# Side-chain swaps in a nanobody against a DUF4065 protein

The target was a DUF4065 domain-containing protein from the TACK group.

Target sequence: MLSSTLNPVRRAEILSSFVKFLSEAGFRFDLEDFDSRLKLQKYVFLARKFGLDLGYKFSMYIRGPYSPDLAQDYYNLPERGADILDSFDRKGFLELVRGKDGAWLEVAATILMIYEDTSDLSWAIERTSELKPWISKERIEEIVRDLDNAGLI

Starting nanobody, numbered sequentially rather than by an antibody scheme: QVQLVETGGGLVQPGGSLRLSCTASGYTSDAVMLNWVRQAPGKGLEWLSGIDVGFGITIYVDSVKGRFTISRDNAKNTLYLQMNSLQPDDTAVYFCARLDRLRTERLYRAYWGQGTQVTVSS

Predicted structure:
Amino acid sequence: MLSSTLNPVRRAEILSSFVKFLSEAGFRFDLEDFDSRLKLQKYVFLARKFGLDLGYKFSMYIRGPYSPDLAQDYYNLPERGADILDSFDRKGFLELVRGKDGAWLEVAATILMIYEDTSDLSWAIERTSELKPWISKERIEEIVRDLDNAGLI
Amino acid sequence: QVQLVETGGGLVQPGGSLRLSCTASGYTSDAVMLNWVRQAPGKGLEWLSGIDVGFGITIYVDSVKGRFTISRDNAKNTLYLQMNSLQPDDTAVYFCARLDRLRTERLYRAYWGQGTQVTVSS
Repeated sequence: MLSSTLNPVRRAEILSSFVKFLSEAGFRFDLEDFDSRLKLQKYVFLARKFGLDLGYKFSMYIRGPYSPDLAQDYYNLPERGADILDSFDRKGFLELVRGKDGAWLEVAATILMIYEDTSDLSWAIERTSELKPWISKERIEEIVRDLDNAGLI
Repeated sequence: QVQLVETGGGLVQPGGSLRLSCTASGYTSDAVMLNWVRQAPGKGLEWLSGIDVGFGITIYVDSVKGRFTISRDNAKNTLYLQMNSLQPDDTAVYFCARLDRLRTERLYRAYWGQGTQVTVSS
């Protein structure tokens, strides 16, 4: 049996360091702000594609991928951080997410979660459009181009 | 196909309460998330609250936390939103939305109701 799963204490310490790192993307985490909590969910989800997978389990919510275990951790972030994994492509991650708003993060994460499940980009676009009728198809296509340019689809 | 029908909207004075219901029919798939969303006049959609079916966790946006309570009755296939301390800016069309995942196909499908009008006015 192979075990590469982080224990919950170590996971929360790495998360604490990742939250501090996100200031380089222009993000300051504010526990009291729903949009801030929503964005952190998407940042952690997207970081998996860049070599930082903390093992949180995500489910599809109407506001995109969400992990209750991640929420539990960021409500109780330890003061002590830990080194972010050497496998994490910091530059690639920042190039993708710097300057992106919450709508971008939500849509990008939704597309990627469906794409990971189906390997069908056209299907992922169609389902994302159905899930988010307030987002135009043109906006979705712009976000798909960003993901394609980053090599994620 | 799943059909969702909202009821319980109406006119209420500031400070009042309403209970919205959303009954699902034609159900043939597994729900993963049950949601309430609203659209105020001339505004975009605002997600308010949801229930994660698998974990049983309720989630609220900050503006309604403490005033609104989401709940469900599985036997009646019905989702509820108890709205207390209503104010004029809660005036909106309220929609239920349901996210399903077909385990055998790994597909997500969203279903939306037609909405019910809530008007808060003195």

Every structure and binding outcome described here was computed, and nothing was measured experimentally.

1. Predicted annotation for I59F with R101K: affinity-enhancing, relative to the starting design. In the binder's CDR2, Phe59 lay against target Tyr61 and Tyr66 as isoleucine had, and its ring may have suited those aromatic neighbours better. In CDR3, Lys101 made no lasting contact, whereas arginine had formed a salt bridge with target Asp117. The bridge from binder Asp62 to target Arg37 also disappeared. This candidate alone could not apportion credit, and both swaps passed into the reference, the best design so far.

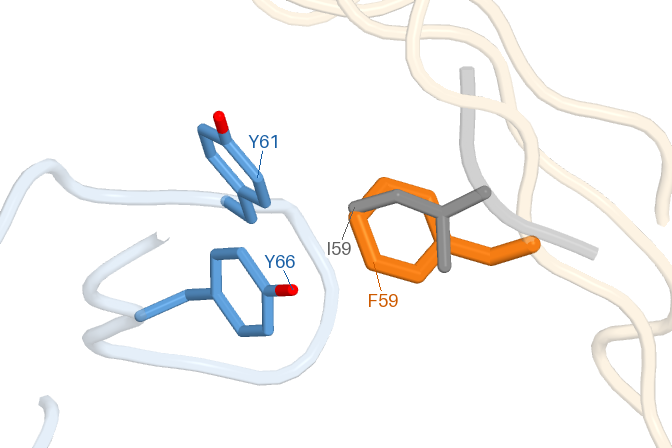
I59F beside target Tyr61 and Tyr66, with the old side chain gray, the new one orange and target residues blue. Throughout, dashed lines are the polar contacts of just the one model drawn; only those that persist from model to model count as bonds in the text.

2. Here is what L107G did in the prediction: it raised affinity greatly. Leu107 in CDR3 had rested on target Trp123, while glycine only grazed Trp123 and Ile114. Binder Arg109 also gained a salt bridge to target Glu130. Removing the side chain, or adding glycine's backbone freedom, may have let the loop settle better against the target's helices. This candidate became the reference.

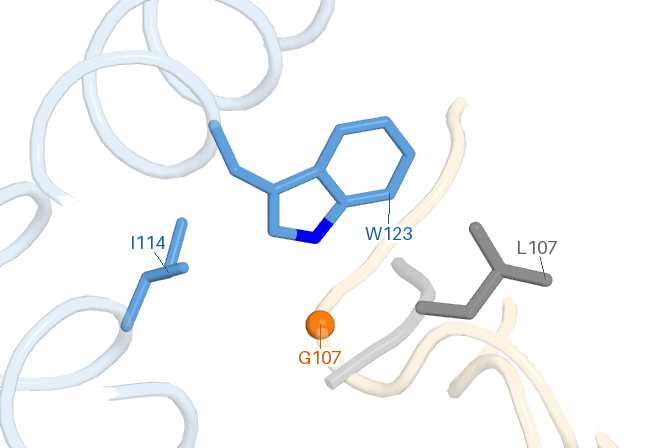
L107G with target Ile114 and Trp123.

3. Computed binding verdict, M33Y with Y108L: much worsened. Met33 in CDR1 had contacted target Tyr61 and Ile62, but tyrosine merely brushed Ile62. In CDR3, Tyr108 had reached target Met60, Ile114 and Leu131; leucine kept Met60 and made a backbone hydrogen bond to Arg127. Binder Ile57, Phe59 and Val61 also lost touch with target Pro68, Tyr61 and Phe34, respectively. Such scattered losses suggested a shifted binder, though neither swap could be singled out. The reference stayed.

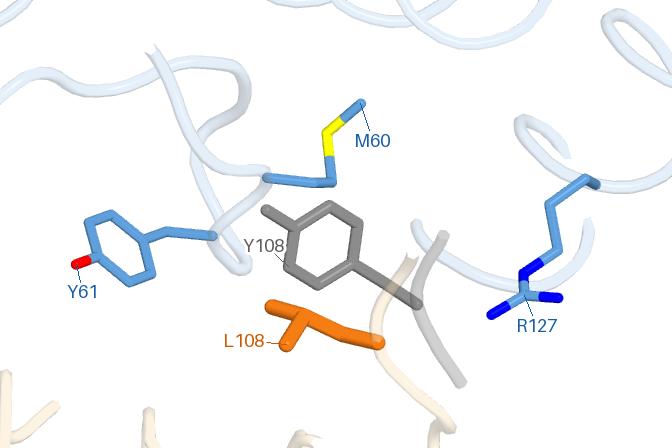
Y108L with target Met60, Tyr61 and Arg127, the old binder laid onto the new pose.

4. N35W was assessed, and the predicted verdict was a large loss. Asn35 in CDR1 had sat against target Ile62. With tryptophan there, the binder could not be placed reliably on the target, so there were no new contacts to interpret. The bulky indole probably did not fit the space that asparagine had occupied. The swap was dropped.

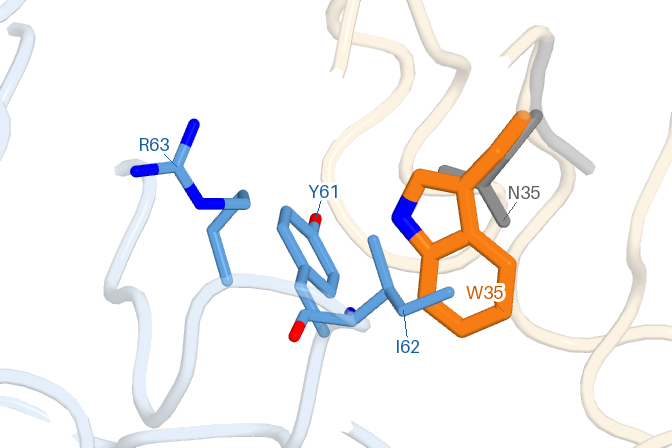
N35W laid onto the earlier design's pose, with target Tyr61, Ile62 and Arg63.

5. With N35Y and R106S engineered into the binder, the target was expected to find it a far looser partner. Binder Asn35 had touched target Ile62, and the backbone of Arg106 in CDR3 had hydrogen-bonded to target Trp123. Again no trustworthy complex emerged. Together with candidate 4, this suggested that position 35 had little room for an aromatic ring, although R106S may have contributed. Neither swap was kept.

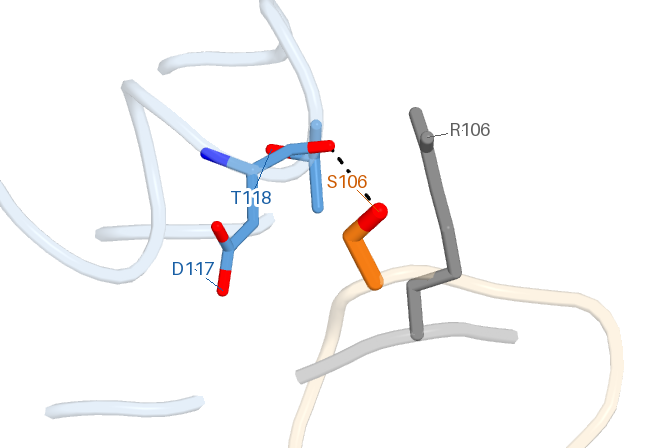
R106S with target Asp117 and Thr118.

6. Predicted annotation for D52Y with A110R: strongly affinity-reducing. Asp52 in CDR2 had both leaned on and hydrogen-bonded to target Tyr61, while Ala110 in CDR3 had met target Leu131. The candidate's placement was too uncertain to read. Tyrosine might have disrupted the hydrogen bond, or arginine might have forced a charge against a hydrophobic surface, but the pairing left this open. The reference was unchanged.

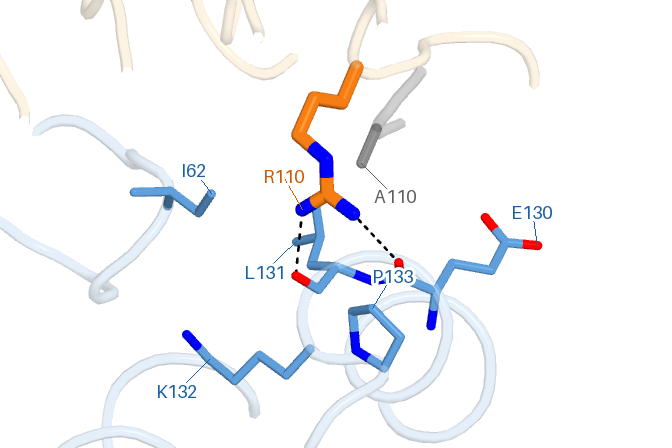
A110R with target Ile62, Glu130, Leu131, Lys132 and Pro133.

7. Here is what F59I did to the modelled binder: it lowered affinity. The restored isoleucine in CDR2 still met target Tyr61 and Tyr66 and added Phe34, and binder Asp62 regained its salt bridge to target Arg37. However, binder Met33 parted from target Ile62, and binder Tyr108 from target Leu131. This reversal isolated position 59 and supported a preference for the aromatic ring. It also showed that a design could gain a salt bridge and still fare worse. Phe59 stayed.

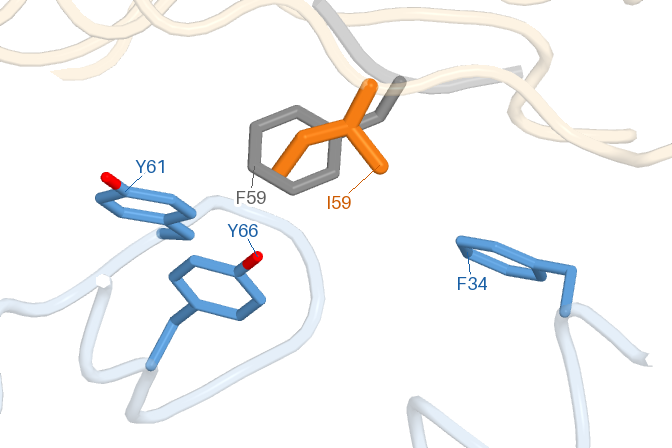
F59I with target Phe34, Tyr61 and Tyr66.

8. Computed binding verdict, R109Y: worsened. Arg109 in CDR3 had mixed surroundings, forming a salt bridge with target Glu130 while lying near the like charge of target Arg127. Tyrosine settled against Arg127 and removed both charge interactions. In this background, the lost attraction may have outweighed the relief from repulsion. The reference kept Arg109.

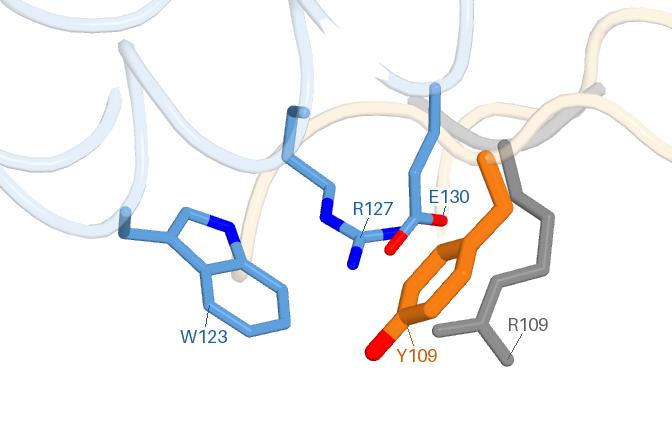
R109Y with target Trp123, Arg127 and Glu130.

9. K101R and A110L were assessed together, and the predicted verdict was a gain. Both lay in CDR3, where neither lysine nor arginine at 101 held a steady contact. Ala110 had touched target Leu131, and leucine extended to target Ile62 as well. Spanning these hydrophobic residues was the likelier explanation, though the swap was not tested alone. The gain came despite binder Leu99 leaving target Leu131, binder Trp112 leaving target Ile62, and binder Arg109 losing its bridge to target Glu130, which was evidently not indispensable. Both swaps entered the reference.

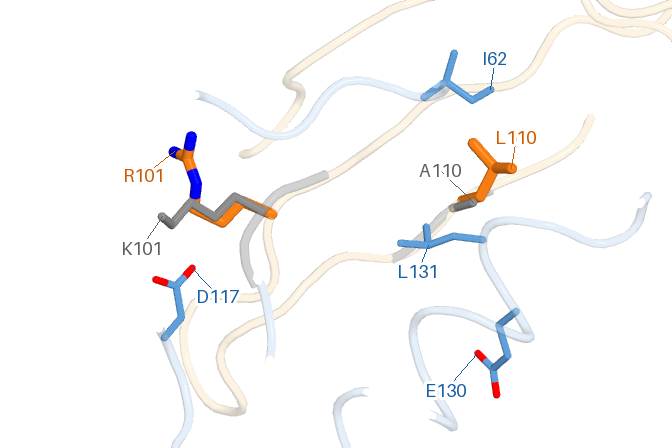
A110L and K101R with target Ile62, Asp117, Glu130 and Leu131.

10. With R106N and Y108I built into CDR3, the target was expected to find the binder an essentially unchanged partner. Arg106 had hydrogen-bonded to the backbone of target Asp117 and, through its own backbone, to Trp123; asparagine only skimmed target Trp123 and Arg127. Ile108 kept target Met60 and Leu131 but gave up Ile114 and a backbone hydrogen bond to Arg127. Binder Glu105 also left target Trp123. Perhaps in compensation, binder Arg101 reached target Tyr61 and hydrogen-bonded to the backbone of target Met60. The reference stayed.

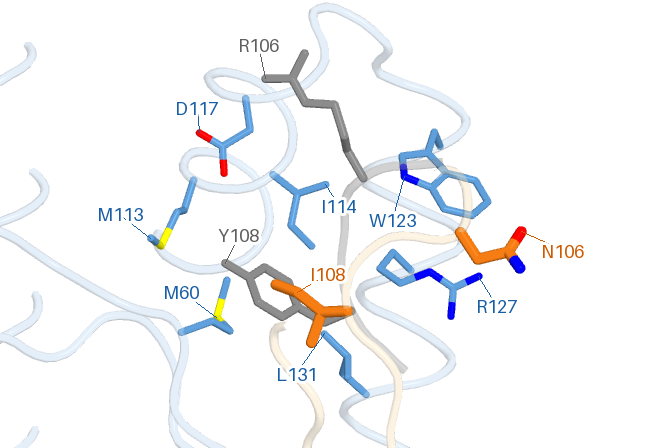
Y108I and R106N with target Met60, Met113, Ile114, Asp117, Trp123, Arg127 and Leu131.

11. Predicted annotation for L99I with E105G: strongly affinity-reducing. In CDR3, Leu99 had covered target Met60 and Tyr61, whereas isoleucine met Tyr61 and Ile62. Gly105 lost the contact that glutamate had made with target Trp123. Binder Arg106 picked up target Thr118, but binder Leu110 lost target Ile62, and binder Tyr108 lost its backbone bond to target Arg127. Either isoleucine's branching near the backbone or glycine's flexibility could have unsettled the loop. Both swaps were discarded.

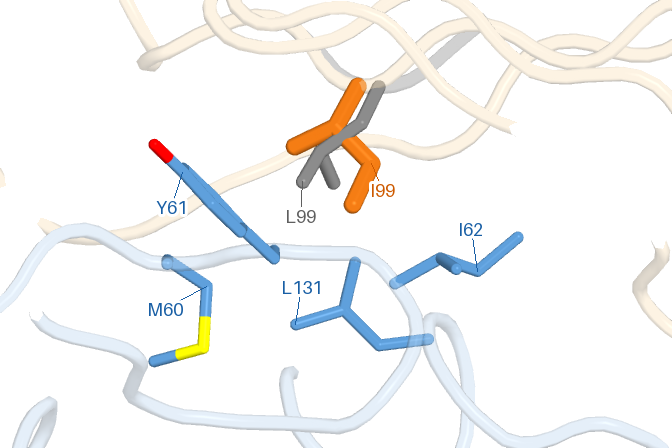
L99I with target Met60, Tyr61, Ile62 and Leu131.

12. Here is what D52F with L110F did in the prediction: they lowered affinity sharply. Phe52 in CDR2 still touched target Tyr61 but could not supply aspartate's hydrogen bond. Phe110 in CDR3 met target Ile62 and Leu131, as leucine had. Binder Phe59 traded target Tyr61 for Phe34, while framework Val61 lost its contact with Phe34 and framework Asp62 its hydrogen bond to that residue's backbone. The missing bond at 52, or extra bulk at either site, may have displaced the binder. The reference held.

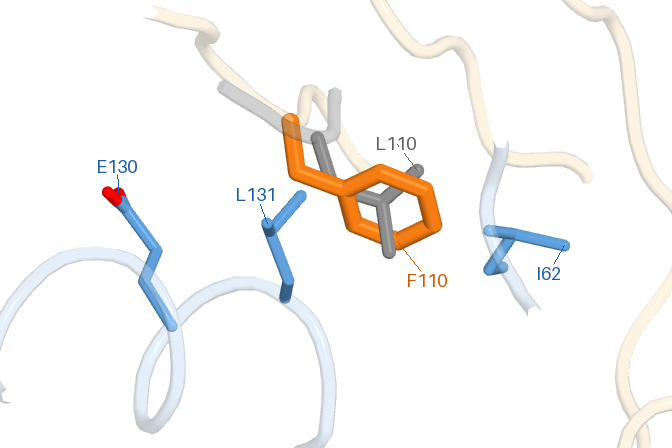
L110F with target Ile62, Glu130 and Leu131.

13. Computed binding verdict, V32T with E105I: about steady. In CDR1, threonine at 32 made only glancing contact with target Met60, just like valine. In CDR3, Ile105 preserved glutamate's contact with target Trp123 and added a backbone hydrogen bond to it, while binder Tyr108 lost its backbone bond to target Arg127. The negative charge at 105 therefore seemed unnecessary. Neither swap was carried forward.

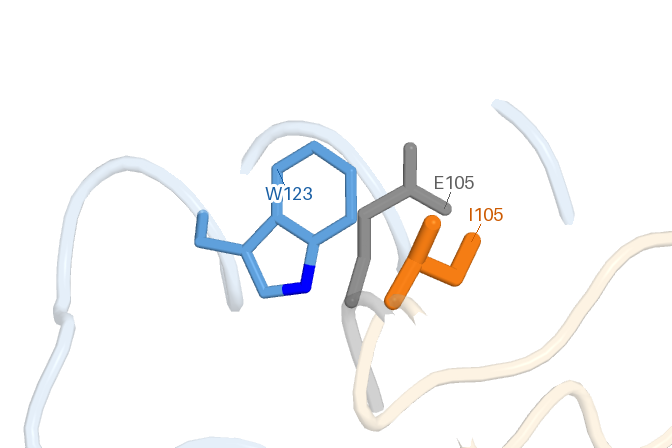
E105I with target Trp123.

14. Y108D was assessed, and the predicted verdict was roughly neutral. Aspartate at this CDR3 position lost target Ile114 but retained Met60, Leu131 and the backbone bond to Arg127. Binder Glu105 left target Trp123, and binder Arg106 lost its hydrogen bonds to target Asp117 and Trp123. As in candidate 10, binder Arg101 engaged target Tyr61 and the backbone of Met60, suggesting that the loop could rearrange around a smaller residue at 108. The reference retained tyrosine.

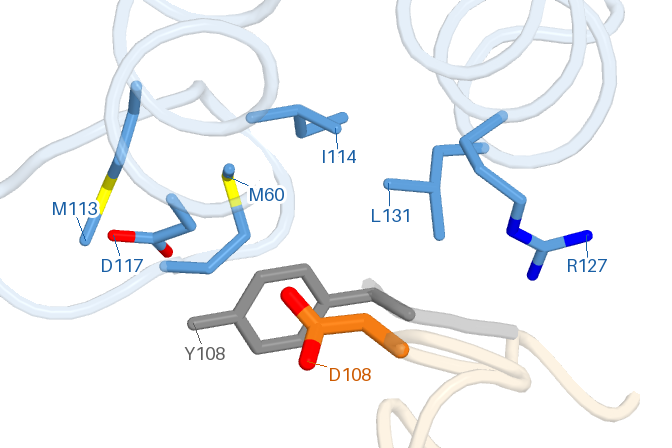
Y108D with target Met60, Met113, Ile114, Asp117, Arg127 and Leu131.

15. With Y108F engineered into the binder, the target was expected to find it much the same partner. Removing the hydroxyl left the CDR3 ring against target Met60 and Leu131, without the Ile114 contact or the backbone bond to Arg127. Those interactions apparently mattered little, and the reference stayed. The tolerance at 108 also cast suspicion on M33Y in candidate 3, although neither of that candidate's swaps was tested alone.

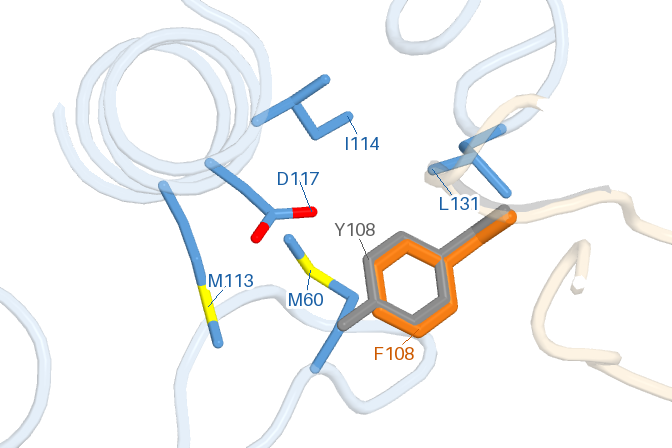
Y108F with target Met60, Met113, Ile114, Asp117 and Leu131.

The best design overall was candidate 9, which was predicted to bind far better than the start. It carried I59F, L107G and A110L, with position 101 back at its original arginine.

Final sequence: QVQLVETGGGLVQPGGSLRLSCTASGYTSDAVMLNWVRQAPGKGLEWLSGIDVGFGITFYVDSVKGRFTISRDNAKNTLYLQMNSLQPDDTAVYFCARLDRLRTERGYRLYWGQGTQVTVSS

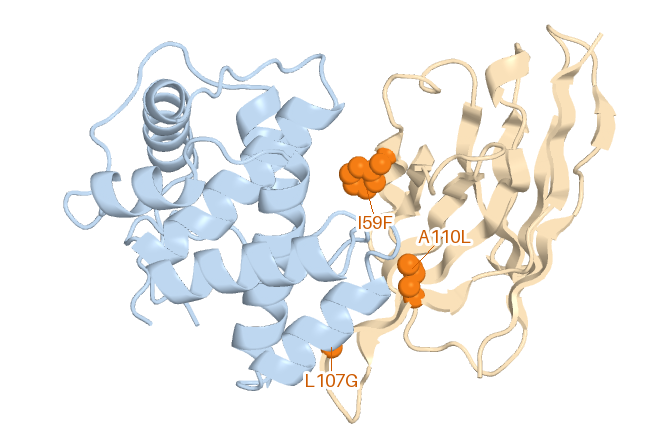
The whole final complex, with the target pale blue, the binder pale orange and the side chains that differ from the start as orange spheres.

The predictions favored a binder that wrapped the target's Met60 to Pro68 stretch in mostly hydrophobic side chains. The clearest preferences were an aromatic Phe59 against target Tyr61 and Tyr66, and glycine rather than leucine at 107 near target Trp123. Paired swaps gave more tentative support to a medium-sized aliphatic Leu110 across target Ile62 and Leu131, a hydrogen-bonding Asp52 at target Tyr61, and the binder's Met33 and Leu99. Binder Phe55 and Ile57 covered target Pro68, framework Trp47 and Val61 met target Phe34, and framework Leu45 and Trp112 met target Pro133 and Trp134, but these positions were never varied.

The predictions also favored keeping a compact Asn35 in the binder, avoiding large rings there, and arginine over tyrosine at 109. Candidates with aromatics at 33 or 52, arginine or phenylalanine at 110, or L99I with E105G fared badly, though individual blame remained uncertain. Position 108 accepted aromatic, branched and acidic side chains. Overall, the modelled target appeared to reward a good fit of size and shape more consistently than added salt bridges.